The target is a WXG100 family type VII secretion target from Paenibacillus.

Target sequence: MSRSIVVELVDLMNAEKEINDLMDMLEANKRHVRSIDESIGDWKGKSAEELRRKMDRFQNILGEWIADFKQQQIELVKYTYRMERADRGN

Starting antibody Fv, numbered sequentially along its heavy (H:) and light (L:) chains, whose prefixes distinguish its residues from the target's: VH: EVQLVESGGGLVQPGGSLRLSCAASGFTFGLPYMTWVRQAPGKGLEWIGYINLILNKIYYASWAKSRSTISRDTSKNTVYLQMGSLRAEDMAVYYCARAFVSLNWGMDAWGQGTTVTVSS VL: AIRMTQSPSSFSASTGDRVTITCQASESISFRLSWYQQKPGKAPKLLIYYADTLESGVPSRFSGSGSGTDFTLTISSLQPEDFATYYCAQGSSYSDNYNVFGGGTKVEIK

Here is the predicted structure of the unmutated complex.
């Protein structure tokens, strides 16, 4: 096993951790936005309607980012498995 | 393929200690997290601790910290669990397991387990 | 520490039934949940990782879903070989706060 292959695998492990940390932050932000939306649920009027629309859009954006990072995590792990398999076969 | 073989189980007296081994093969290299898990008769699975073999970092369940030590011998591709002050509740099958990349992705290889019996 | 609450603790079902097992985390764990099958006298076997991704060689009748705190394992058409105990588990490669198993669900076939 070459030193450069080990360094690359450590870099992939660190990237997995960083993406996981980002996903945790996005999930926390999404929960916070939902909590605000629920706390203003009885507020009525044009200002309340516009705020809810903007918060709904932001929650949708956060959801899309989370889904994208989930897919990137899966691809990272699959790539790491392929690298380990190739090195073992040698 | 990845194979994990636990050994070192057997009969121990209360207050005694044990040293379990987990011999791993089928790794050319990897980012495995090696974990120790136990299961008392008729009970569920219970985490003991794990080691990151690349960073040499070790984490323990809070109940295990004071009397457990996880270590490794890289030349033998082996991970160890030492546990002291044994009691009846430590009677269990002890498994080692591997997680690839991180524990977030589950433990994809398990040993057959080694049984520890604590006599009265 | 994270608590994992798994339900039901046991139940009986017939071959061909749709089976659903749930797991709830005491705080969000994102997608970091795995499902294991364990047969008597055997080590656990990984079925599903990252909430909904099937491990290689696992039959497609098994599926997982959920994120955050609520997770589900589904067996779409129960087979005789599915008689086993199922565990959910959360693990973290950088903390002991997330290394925990659910209490298990024993599936009995009538």

All structures and binding effects here come from computation, not experiment.

What happens with isoleucine in place of H:Thr28, which rests against the target's Arg88, and proline in place of H:Val101, which lies on Val77 and Thr80?

Prediction: This variant is far less likely to bind, by the model. It has no reliable pose, so the cause is unclear.

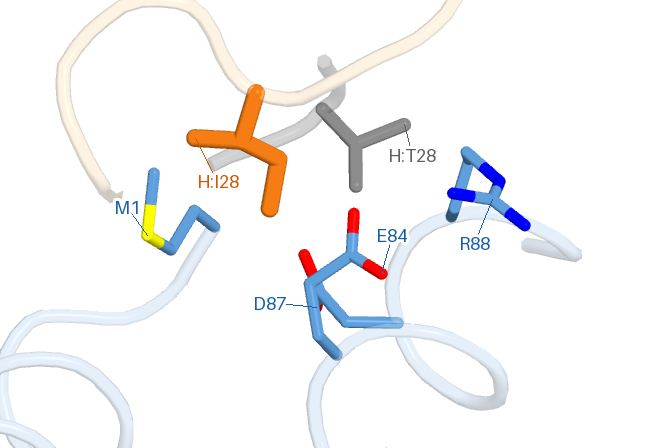
Isoleucine (orange) in place of H:Thr28 (gray), overlaid on the parent's pose near target Glu84, Asp87 and Arg88 (blue). Throughout, dashed lines are the polar contacts of just the one model drawn; the description keeps to bonds found in a majority of the models.

L:Tyr50 lies against Lys70, Gln73 and Ile74. How does glutamine fare there?

Prediction: The modelled interaction gets weaker. The placement becomes uncertain, perhaps because glutamine lacks the ring's broad packing surface.

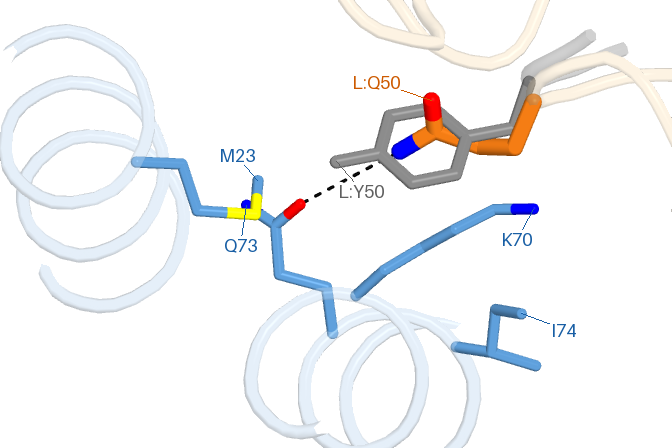
Glutamine in place of L:Tyr50, near Lys70, Gln73 and Ile74.

What about methionine in place of H:Arg98, which grazes Tyr81, with alanine in place of H:Trp105, which covers Gln73, Ile74 and Val77?

Prediction: The pair is predicted to diminish binding. No dependable pose emerges. Losing the large ring may matter, though either replacement could be responsible.

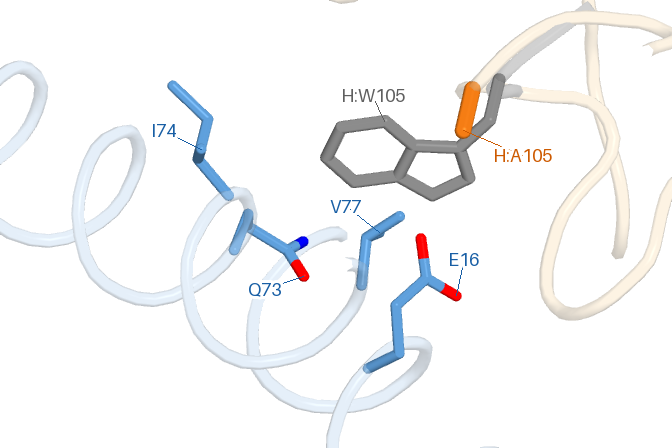
Alanine in place of H:Trp105, near Gln73, Ile74 and Val77.

H:Gly26 only brushes Arg88. What does tryptophan do in its place?

Prediction: The score is about level, and the parent sequence stays. Tryptophan leans on Arg88 and H:Arg98 gains a salt bridge to Glu84, but lost packing on Leu9 and Ile74 may offset this.

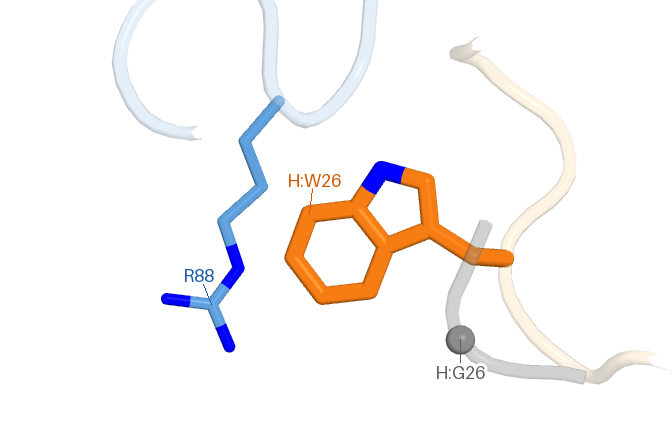
Tryptophan in place of H:Gly26, beside Arg88.

H:Ser102 hydrogen-bonds to Glu16. What if it becomes lysine?

Prediction: The variant is far inferior by the score. The model cannot place it with confidence. Although the charge complements Glu16, a long side chain may not fit here.

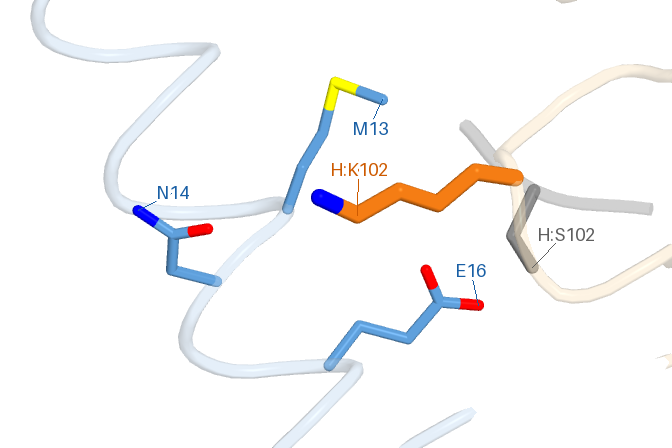
Lysine in place of H:Ser102, near Met13, Asn14 and Glu16.

What follows from isoleucine in place of H:Trp105, on Gln73, Ile74 and Val77, plus alanine in place of L:Phe31, on Ile66 and Lys70?

Prediction: Binding is less likely, by the model. The pose is unresolved; removing two aromatic rings plausibly costs too much packing.

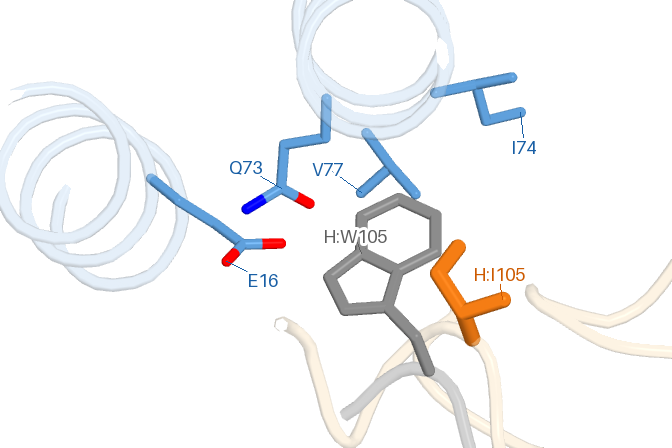
Isoleucine in place of H:Trp105, near Gln73, Ile74 and Val77.

H:Ser102 bonds to Glu16, and L:Asp52 forms a salt bridge with Lys70. What if they become tyrosine and glycine, respectively?

Prediction: The modelled interaction gets much weaker. No trustworthy arrangement appears. Crowding at H:102, the missing negative charge, or both could explain it.

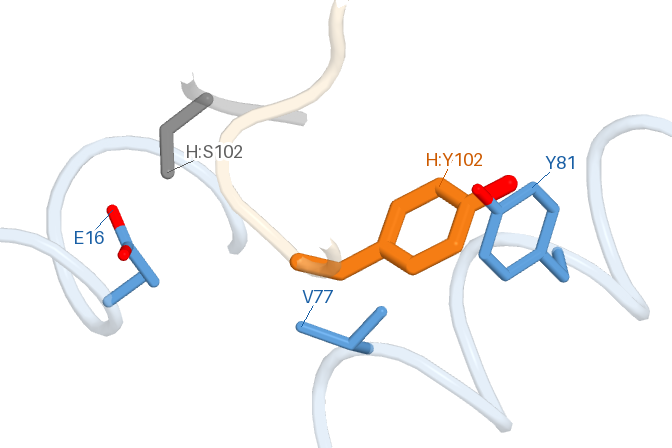
Tyrosine in place of H:Ser102, overlaid on the parent's pose near Glu16, Val77 and Tyr81.

How about tyrosine in place of H:Trp105, again on Gln73, Ile74 and Val77, with valine in place of L:Thr53, which just reaches Ile74?

Prediction: This is predicted to boost binding, and both replacements enter the parent sequence. H:Tyr105 keeps a ring on Val77, contacts Glu16 and hydrogen-bonds to Glu16 and Gln73. L:Val53 packs against Ile74, while H:Leu55 leaves Met13. The added polar bonds and the nonpolar match may both contribute.

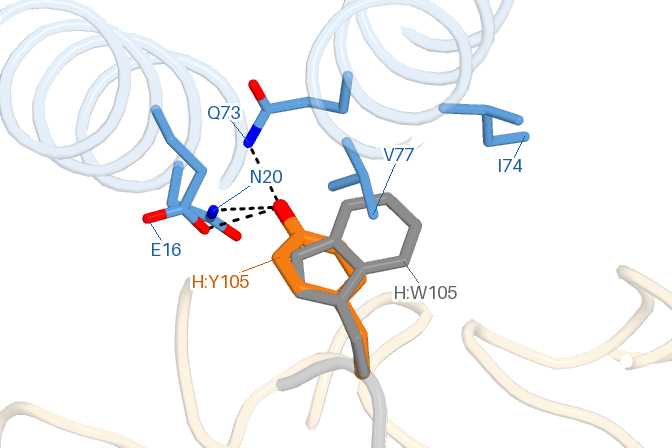
Tyrosine in place of H:Trp105, near Glu16, Gln73 and Val77.

H:Tyr33 skims Met13, and L:Asp52 pairs with Lys70. What does serine at both positions do?

Prediction: It is expected to diminish binding sharply. The pose is in doubt. Serine cannot form the salt bridge, though the loss of tyrosine may also count.

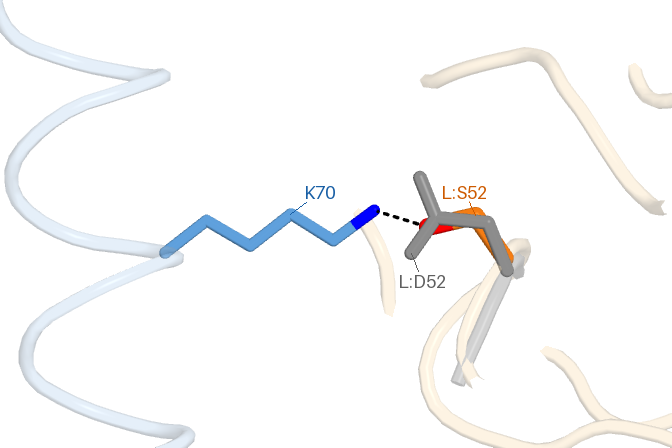
Serine in place of L:Asp52, beside Lys70.

H:Gly30 makes no lasting contact with the target. What about serine in its place?

Prediction: The modelled interaction is essentially unchanged, and glycine stays. Serine also remains out of contact, which probably explains the indifference.

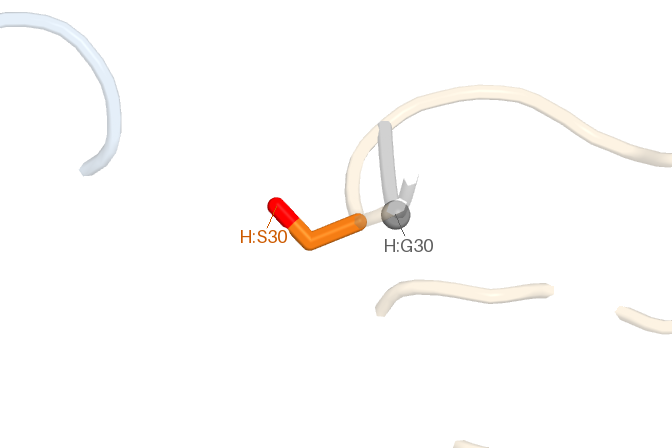
Serine in place of H:Gly30, with no target residue close enough to show.

What comes of threonine in place of H:Asn104, which hydrogen-bonds to Glu16, and tryptophan in place of L:Phe31, now against Met23, Ile66 and Lys70?

Prediction: The variant is inferior by the score. Threonine only grazes Glu16 and Asn20, and tryptophan gives up Ile66 while bonding to Gln73. L:Tyr50 gains contacts, but H:Tyr105 loses both hydrogen bonds. The looser hold on Glu16 is a plausible cause.

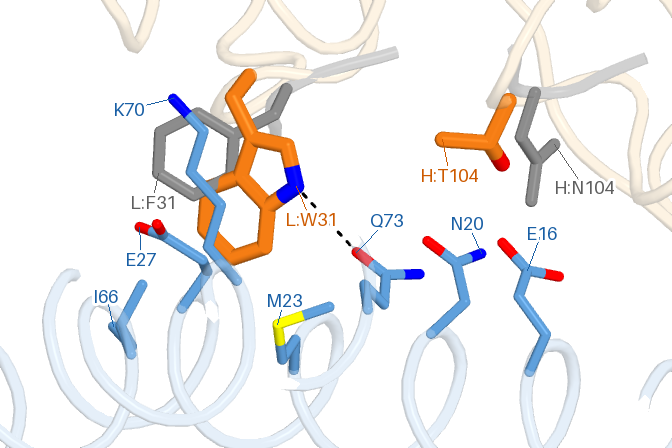
Tryptophan in place of L:Phe31 and threonine in place of H:Asn104, near Glu16, Asn20, Met23, Ile66 and Lys70.

H:Phe100 spans Thr80, Tyr81 and Glu84, while framework residue L:Tyr49 brushes Lys78. What if they become methionine and asparagine, respectively?

Prediction: The modelled interaction gets weaker. Methionine misses Thr80, asparagine makes no stable contact, and H:Tyr105 again loses its hydrogen bonds. These losses seem to outweigh new contacts elsewhere.

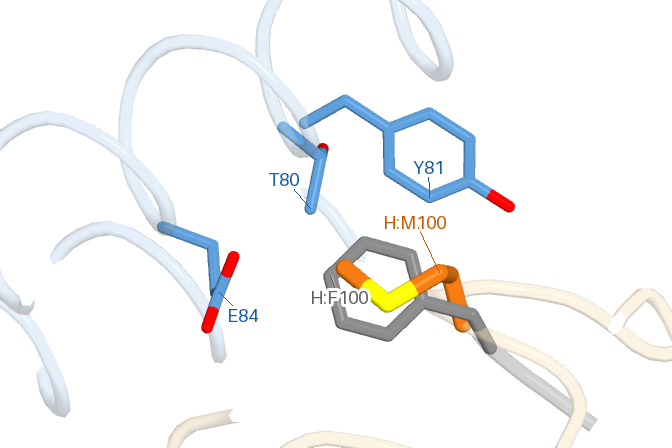
Methionine in place of H:Phe100, near Thr80, Tyr81 and Glu84.

L:Gly91 has no persistent target contact. How does serine fare in its place?

Prediction: This variant is less likely to bind, by the model. Serine makes no steady contact either, yet H:Val101 leaves Val77 and H:Tyr105 loses its hydrogen bonds, while L:Tyr50 gains bonds to Lys70 and Gln73. The added side chain may shift neighbouring loops.

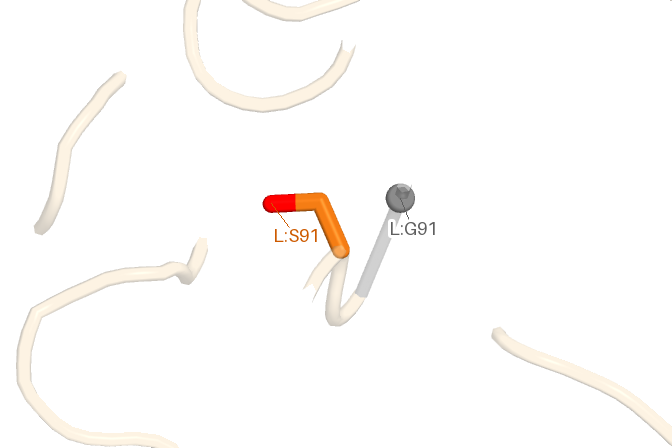
Serine in place of L:Gly91, with no target residue close enough to show.

What does tryptophan do in place of L:Asp52, the partner of Lys70?

Prediction: It is predicted to diminish binding greatly. No firm pose is found. Bulk may contribute, but glycine, serine and tryptophan all lack the negative charge, which points to the salt bridge.

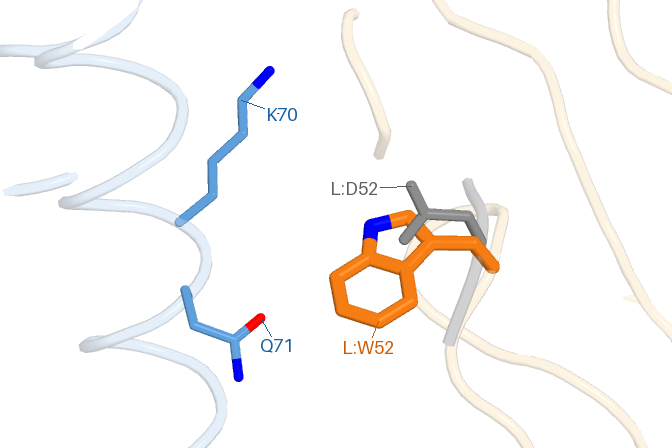
Tryptophan in place of L:Asp52, near Lys70 and Gln71.

In the current parent sequence, H:Thr28 packs against and hydrogen-bonds to Glu84, and H:Val101 touches Glu16, Val77 and Thr80. What do isoleucine at H:28 and proline at H:101 do now?

Prediction: The variant is superior by the score, and both replacements are kept. Isoleucine lightly touches Val6, Leu9 and Asp87, and proline rests on Val77. H:Arg98 gains a salt bridge to Glu84 and H:Phe100 reaches Met13, while H:Ile54 leaves Val10. Proline may steady the loop. The same pair scored far lower before H:Tyr105 and L:Val53 arrived, so its effect appears to depend on its surroundings.

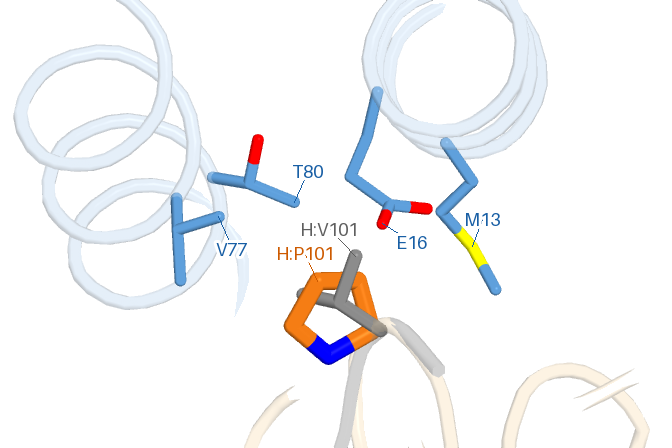
Proline in place of H:Val101, near Met13, Glu16, Val77 and Thr80.

H:Asn104 hydrogen-bonds to Glu16. What about arginine in its place?

Prediction: The modelled interaction gets stronger, and arginine joins the parent sequence. It forms a salt bridge with Glu16 and lies along Asn20. Its charge and reach probably suit this site better than the shorter, neutral asparagine or threonine.

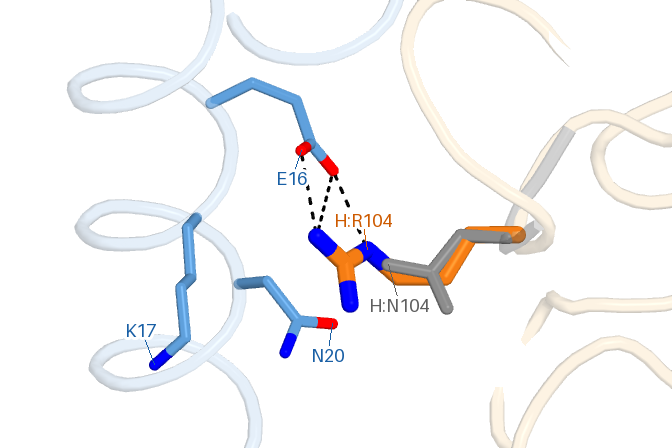
Arginine in place of H:Asn104, near Glu16, Lys17 and Asn20.

L:Ser56 has no regular contact with the target. What if it becomes glutamate?

Prediction: Binding is about equally likely, by the model, so serine remains. The new charge finds no steady partner on the target, which probably leaves it little to change.

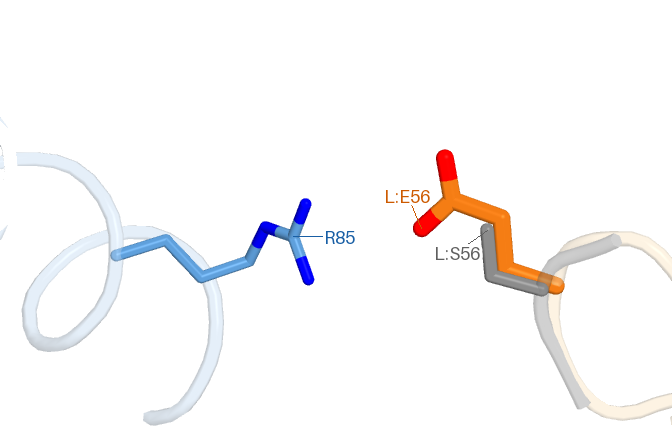
Glutamate in place of L:Ser56, with Arg85 shown.

What happens with threonine in place of H:Leu31, which sits on Leu9, and lysine in place of L:Tyr50, on Lys70, Gln73 and Ile74?

Prediction: The variant is much inferior by the score. Threonine touches Met13 instead, and lysine hydrogen-bonds to Gln73 and, through a backbone bond, to Lys70. H:Pro101 and H:Arg104 gain contacts, but H:Val2 leaves Arg88 and L:Phe31 leaves Ile66. Lost nonpolar packing and a positive charge near Lys70 may both hurt.

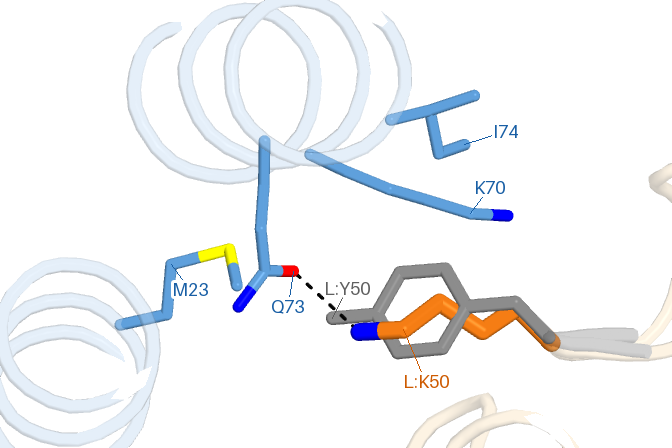
Lysine in place of L:Tyr50, near Lys70, Gln73 and Ile74.

The best design carries H:Ile28, H:Pro101, H:Arg104, H:Tyr105 and L:Val53. It is far superior to the start by the score, and its interface is modelled with moderate confidence.

Final sequence: VH: EVQLVESGGGLVQPGGSLRLSCAASGFIFGLPYMTWVRQAPGKGLEWIGYINLILNKIYYASWAKSRSTISRDTSKNTVYLQMGSLRAEDMAVYYCARAFPSLRYGMDAWGQGTTVTVSS VL: AIRMTQSPSSFSASTGDRVTITCQASESISFRLSWYQQKPGKAPKLLIYYADVLESGVPSRFSGSGSGTDFTLTISSLQPEDFATYYCAQGSSYSDNYNVFGGGTKVEIK

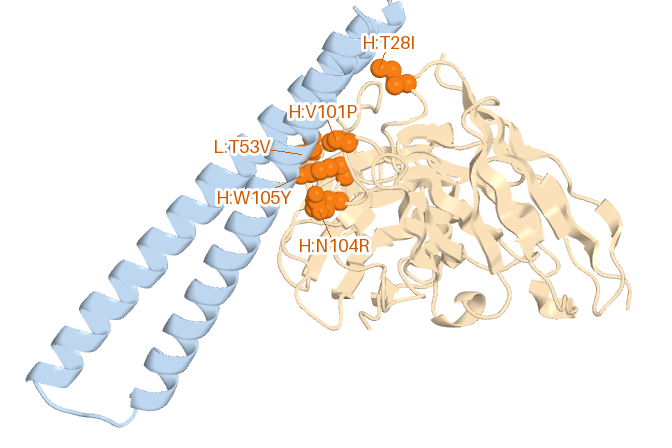
The final complex, with the target pale blue, the binder pale orange and the changed side chains as orange spheres.

What, then, does this target want from a binder? The predictions favor aromatic rings along its helices: H:Phe100 on Met13, Thr80, Tyr81 and Glu84; H:Tyr105 on Val77, with hydrogen bonds to Glu16 and Gln73; L:Phe31 on Met23, Ile66 and Lys70; and L:Tyr50 on Lys70, Gln73 and Ile74. Smaller nonpolar residues fill in, with H:Ile28 on Val6, H:Leu31 on Leu9, H:Pro101 on Val77 and L:Val53 on Ile74, though none was tested alone.

They also favor complementary charges. Single replacements support arginine at H:104 facing Glu16 and aspartate at L:52 facing Lys70, and the final model also pairs H:Arg98 with Glu84 and L:Arg32 with Asp24. They weigh against large side chains at H:102, even serine at L:91, trading the contact rings for nonaromatic residues, and changes that break the hydrogen bonds of H:Tyr105.